Fitting a minibinder to a Gorillibacterium DUF1934 protein

The site on this DUF1934 domain-containing protein from Gorillibacterium posed a mixed chemical problem. Its strands carried tyrosines and aliphatic side chains among serines, threonines and glutamates, so a binder had to cover greasy surface without stranding polar groups away from water or a partner.

Target sequence: MNNKNKVKLTLNSCSNEETICLTYLADRYVKGVNQYFRYTEVEGTGRTVTLLKVGPEEIRVIRQGDIESEQTFAVGEFRPGFYRTEQGTLQLSTQTSLVSVHLEEGLGTVEWAYEMHLAGEFVGKYQLAVLIEEAGLC

Starting 70-residue minibinder: NKIEEIKKYLGERIEEAVKILMEKYSEKEARELAIRFYKNAVNHAEHQPGMSVEEAARVFNIITREAAAQ

Here is the predicted structure of the unmutated complex.
């Protein structure tokens, strides 16, 4: 078994004094300058497959499940995305203020901060940090 | 737990969403949509660490209003 292709993702919200820590086991692979991390989230009876695409200055998050969505984060640029349901597709847009990528052999930290808009309306501001480690036995 | 708080708050707002949706849909259709949109907003919060109750409610309201619009 190649542990290099399995990683542990620890996702933290950097808002307020609340510490929200979510841990996932993800498949890692590389294509060109981009690193990809794919993991499954189970909520209630549903499942969502999330693909985190990490480039040098750009992050893309793609979700597939009951809800399909795509968001792109790159500093200083408004980026359109989408949020798709059975009832239709809404514009899911982001204005990104920070993208920080420090990865060695697919391990390290990825951090980004942004303002989220849905259907042109402000939702909130967020800052996320992902710690990526080898999926160890302990 | 923040997700449980979000579920409770949004659950209490389902009937308001039904009323908004009934401007375009039958009561049965509006109720089915409102429950679906509730689940969509909870899903947003489950995948957006740090989302507040107010922000999750914003998502629920936006989705509802967009579906009711012509």
């Amino acid at each position: 078994m190649n542990n290099k292709n399995k990683v542990k993702l620890t996702l933290n919200s950097c808002s307020n004094e609340e510490t929200i820590c979510l841990t996932y086991l993800a498949d890692r692979y590389v294509k060109g300058v981009n690193q990809y991390f794919r993991y499954t989230e189970v909520e209630g009876t549903g499942r969502t497959v999330t693909l985190l695409k990490v480039g040098p200055e750009e992050i893309r998050v793609i979700r597939q499940g009951d809800i399909e969505s795509e968001q792109t984060f790159a500093v200083g640029e408004f980026r359109p995305g989408f949020y798709r349901t059975e009832q239709g597709t809404l514009q899911l847009s982001t204005q990104t203020s920070l993208v920080s990528v420090h990865l060695e052999e697919g391990l390290g930290t990825v951090e980004w901060a942004y303002e989220m808009h849905l259907a042109g309306e402000f939702v909130g501001k967020y800052q996320l940090a992902v710690l990526i480690e080898e999926a160890g036995l302990c | 737990n923040k997700i449980e708080e979000i579920k409770k708050y949004l659950g209490e707002r389902i009937e308001e969403a039904v009323k908004i949706l009934m401007e375009k849909y039958s009561e049965k259709e509006a109720r089915e949509l409102a429950i679906r949109f509730y689940k969509n907003a909870v899903n947003h919060a489950e995948h957006q660490p740090g989302m507040s109750v107010e922000e999750a409610a914003r998502v629920f309201n936006i989705i509802t209003r967009e579906a009711a619009a012509q």

All structures were predicted, and every verdict on binding was computed from them rather than measured. Each mutant was made from, and compared with, the best design so far, called the template.

The first mutant, R58Y with I63L in helix 3, came out far behind the starting design in the prediction. Position 58 traded a hydrogen bond to the backbone of target V123 for one to E121, while position 63 shifted from target Y83 to L90. Either exchange could have been costly.

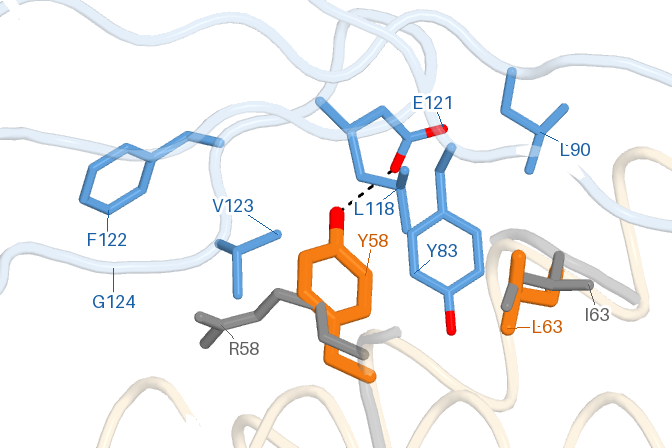
I63L and R58Y near target Y83, L90, E121 and V123, with old side chains gray, new ones orange and target residues blue. Only one of the repeated predictions is pictured each time, with dashes for its possible hydrogen bonds; some don't hold up in repeat predictions, and the text doesn't count them.

I63G with R65W, in the same helix, also fell far behind. Glycine gave up the packing against target Y83, and tryptophan lost the salt bridge to target E121. Glycine may also have loosened the helix.

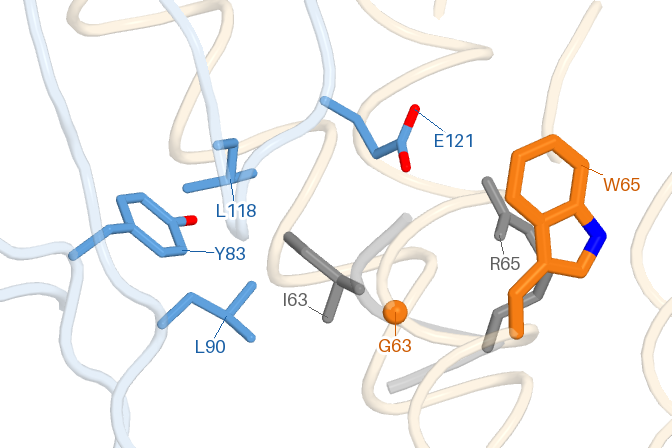
I63G and R65W beside target Y83, L90 and E121.

R36Q in helix 2 with G50M in the following loop came out behind. Methionine reached target S13, C14 and S15, but glutamine reduced a salt bridge with target E86 to simple contact, a loss that may have outweighed the added packing.

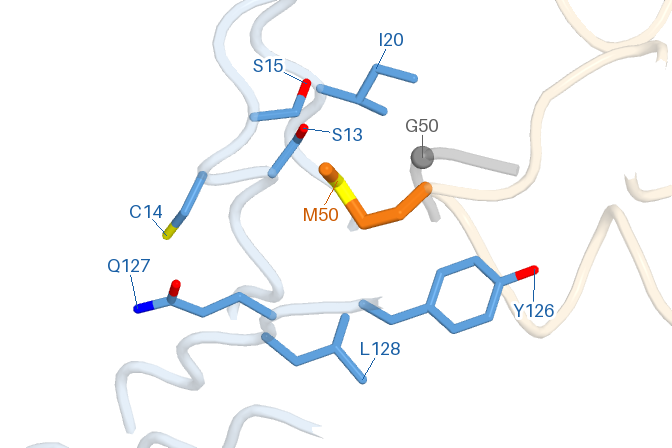
G50M beside target S13, C14 and S15.

N43S in helix 2 with R65K came out ahead in the prediction. The asparagine had hydrogen-bonded to target E43 and touched I67, whereas serine lay against target Y83 and hydrogen-bonded to it. Binder N40 also gained a bond to target T85, while K65 lost the E121 salt bridge. The smaller serine plausibly let helix 2 settle differently, though neither substitution was tested alone. Both were carried into the new template.

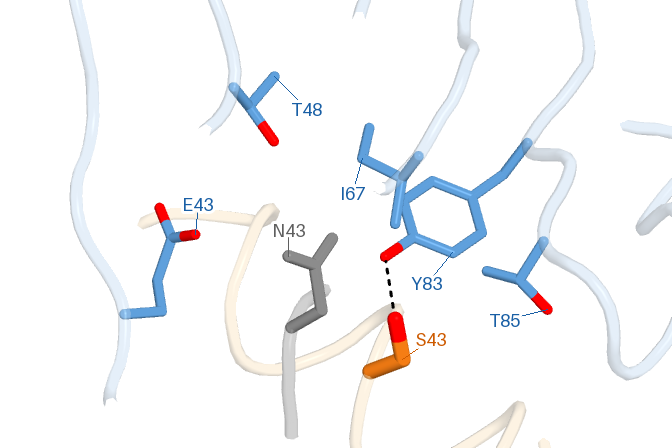
N43S among target E43, I67, Y83 and T85.

The prediction put H44Y in helix 2 with E55N in helix 3 far behind this template. Tyrosine kept histidine's neighbors and added target L92, but the shorter N55 no longer lay against target G124 and Y126, despite still hydrogen-bonding to Y126.

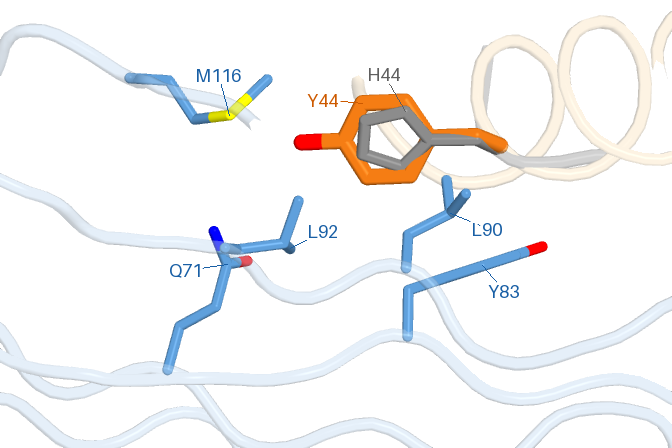
H44Y against target Y83, L90, L92 and M116.

Combining K2N in helix 1, R36T, H44R and V59Y in helix 3 left the mutant far behind, with no reliable placement on the target. Binder H44 had rested on target Y83, L90 and M116, and V59 on target L118 and V123. A charge or a bulky ring may have suited those nonpolar surroundings poorly.

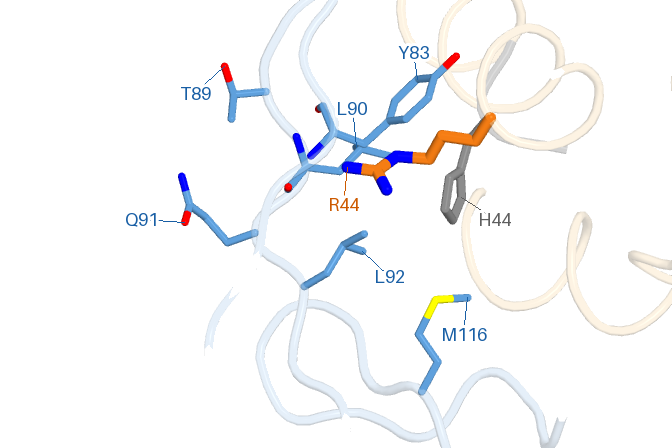
H44R laid onto the template's pose, near target Y83, L90 and M116.

H47F at the end of helix 2, M51R in the loop, and R58M and E66D in helix 3 together finished far behind. Phenylalanine could not reproduce histidine's hydrogen bonds to target E43 and Y83, and M58 lost the bond to the target's V123 backbone. Binder S43 lost its Y83 bonds too, suggesting a disrupted polar network.

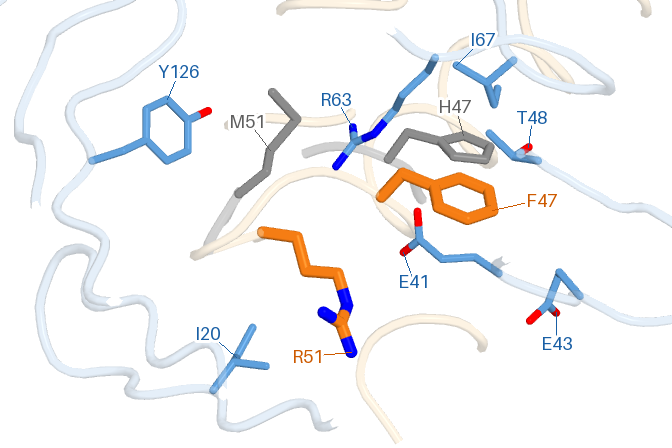
H47F and M51R with target I20, E43, R63 and Y126.

A mutant with E46Q in helix 2, E55P, R58H and I63V trailed far behind and could not be placed with confidence. E55 and R58 had both gripped the target strand around V123. Proline, lacking a backbone hydrogen-bond donor, may also have distorted helix 3.

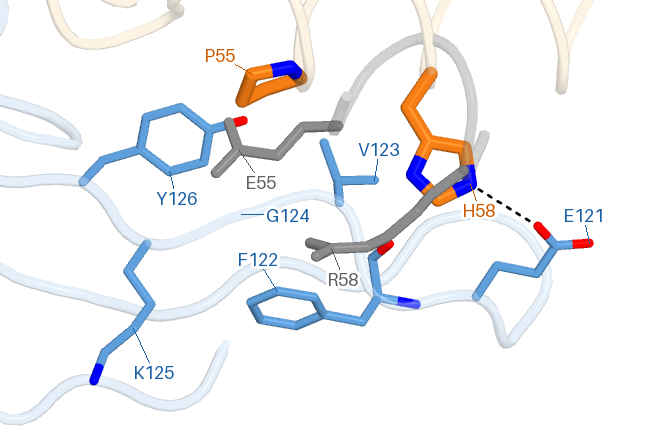
E55P and R58H along target F122, V123 and Y126.

N40L in helix 2, with H44Y, G50V and E55D, came out about level. L40 replaced hydrogen bonds with packing against target Y83, T85, G88 and L90, Y44 reached target L92, and V50 covered target S13 to S15, E18 and I20. These gains were perhaps offset as D55 lost its packing against target G124 and Y126, and binder Q48 its bond to target Y114. The template stayed.

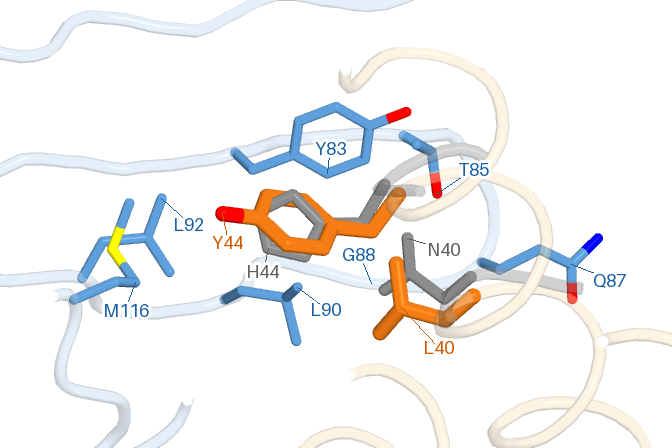
N40L and H44Y against target Y83, T85, L90 and L92.

R36H with G50T landed far behind in the prediction. Histidine bonded to the backbone of target Q87, and threonine touched target S13 and I20. However, binder N40 lost its bonds to target T85 and G88, and S43 lost one to Y83, hinting that helix 2 sat less well.

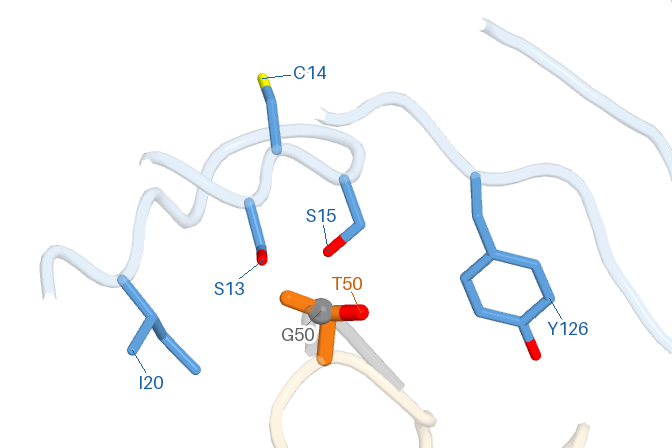
G50T beside target S13, S15 and I20.

N40L, H44L, M51P and E55N roughly tied with the template and were not kept. Both leucines touched target L90, P51 moved from target Y126 to I20, and N55 exchanged some packing for a bond to target N16. Nonpolar residues thus seemed acceptable at binder positions 40 and 44.

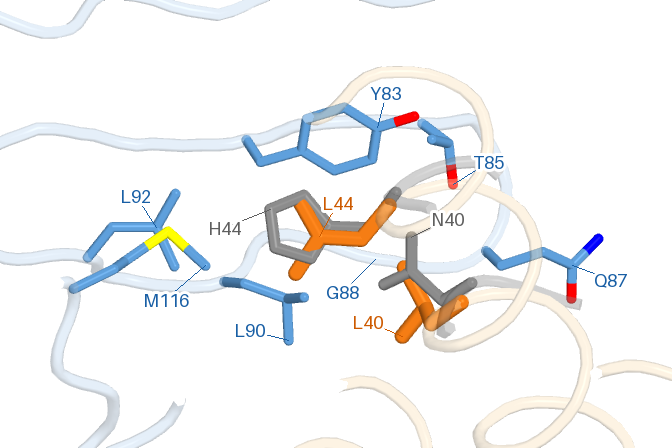
N40L and H44L near target Y83, G88 and L90.

R36E with E66D came out behind. E36 only grazed target Q87, where arginine had packed, and the shorter D66 no longer reached target A119. Binder H47 also lost its hydrogen bond to target E43. Extra negative charge may have been unwelcome at this glutamate-rich site.

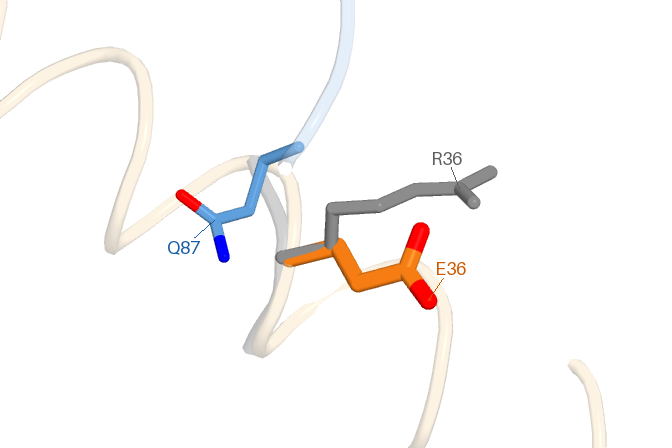
R36E beside target Q87.

N40L, H47S, the loop substitution Q48N and I63L ended far behind, without a dependable bound model. H47 had spanned target E43, R63, I67 and Y83, and Q48 had bonded to target Y114, so shortening both may have emptied the middle of the interface.

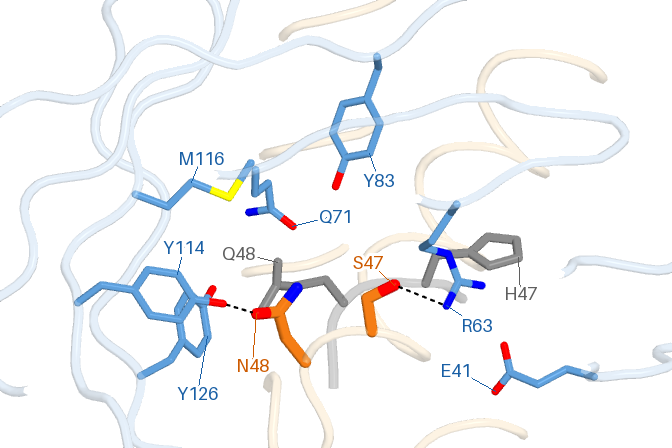
H47S and Q48N near target R63, Y83, Y114 and Y126.

E55N with R58K dropped behind in the prediction. N55 bonded to the backbone of target V123 but let go of Y126, and lysine merely brushed target F122 and V123. Lysine preserved arginine's charge without its packing or hydrogen bond.

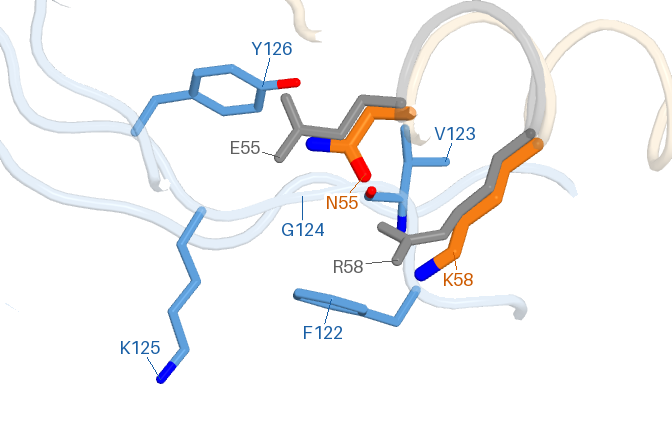
E55N and R58K along target F122, V123 and Y126.

The loop substitutions P49T and S52T, with E55F and V59P, came out far behind. No trustworthy arrangement emerged to explain why. P49 had touched target L11 and probably stiffened the loop, while a proline at 59 likely disrupted helix 3.

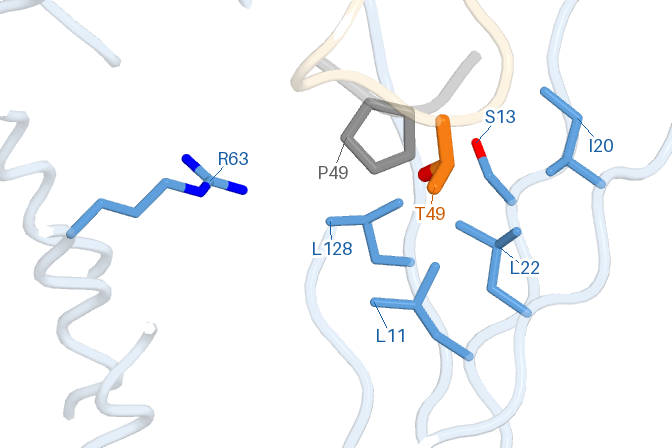
P49T laid onto the template's pose, near target L11, S13 and L128.

G50S, R58K, V59L and E66V likewise fell far behind, leaving the binder's position uncertain. The three helix 3 residues had contacted the target between L118 and V123, but no single cause could be identified.

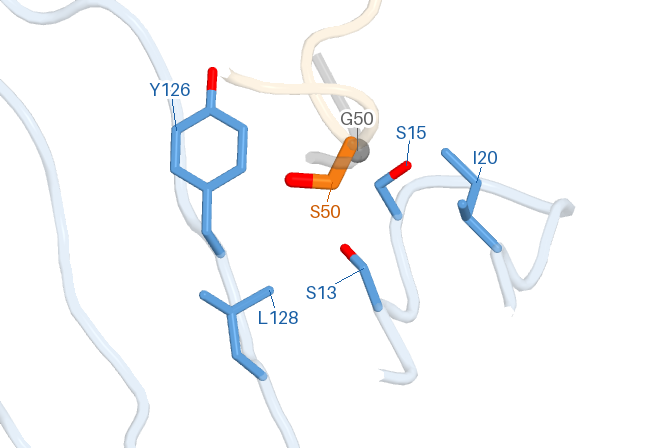
G50S laid onto the template's pose, near target S13, S15 and I20.

With R36E, M51P, E55N and R58K, the mutant finished far behind. E36 lost target Q87, and P51 left target Y126 for I20. N55 and K58 retained only packing against target V123, so both helices appeared to lose their hold.

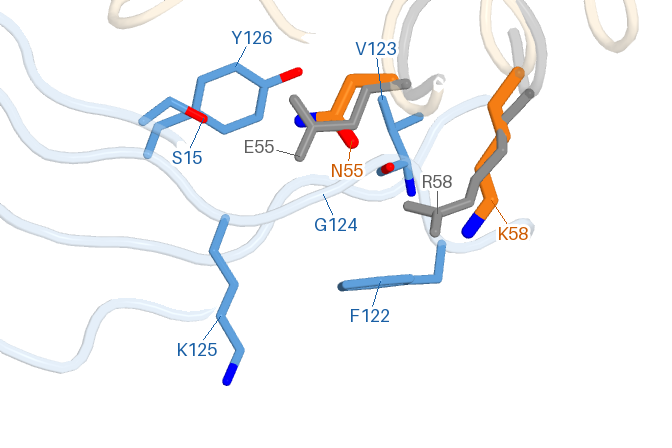
E55N and R58K near target S15, V123 and Y126.

N40L, H44Y, G50V and M51P together came out ahead in the prediction and were all kept. L40 packed against target Y83, T85, G88 and L90, and Y44 added target L92 and V123 while leaving M116. V50 covered the target patch around S13 and I20 that glycine had scarcely reached, while P51 made little contact. The earlier mutant sharing L40, Y44 and V50 had only drawn level, so retaining E55, introducing P51, or both made the difference. Here E55 gained a hydrogen bond to target S15.

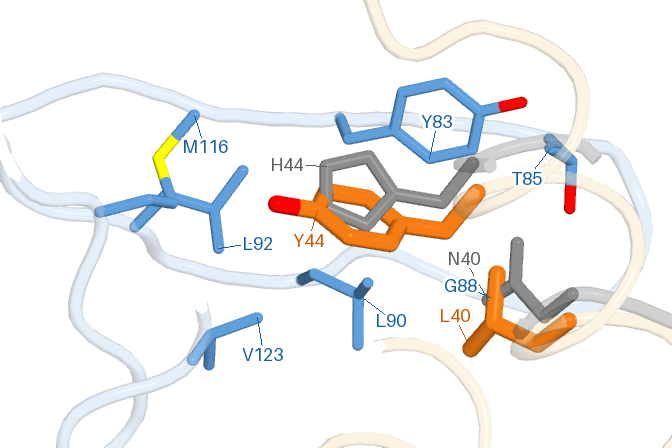
N40L and H44Y against target Y83, L90, L92 and V123.

This last mutant was the best overall and stood far ahead of the start in the prediction, carrying N40L, N43S, H44Y, G50V, M51P and R65K.

Final sequence: NKIEEIKKYLGERIEEAVKILMEKYSEKEARELAIRFYKLAVSYAEHQPVPSVEEAARVFNIITKEAAAQ

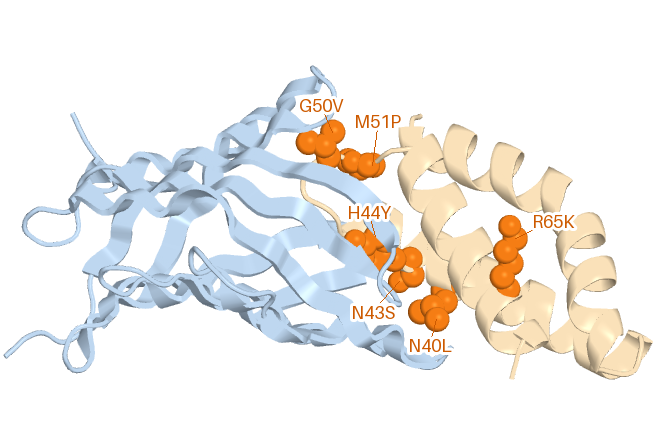
The final complex, with the target pale blue, the binder pale orange and side chains that differ from the start as orange spheres.

The predictions favored a binder that covered target Y83 and L90 with leucine at 40 and tyrosine at 44, while a small serine at 43 and histidine at 47 hydrogen-bonded to Y83. In the loop they favored Q48 and P49 against target Y126, and a compact, nonpolar valine at 50 over target S13 and I20. On helix 3 they favored long polar side chains, E55 and R58, along the target strand from F122 to Y126, with a small hydrophobic V59 beside them.

Because substitutions always came in groups, these preferences remained inferences. The changes to avoid were those seen only in mutants that fell behind: replacing R36, H47, R58, V59, I63 or E66, or putting proline or glycine into helix 3. Shortening E55 never did better than a tie.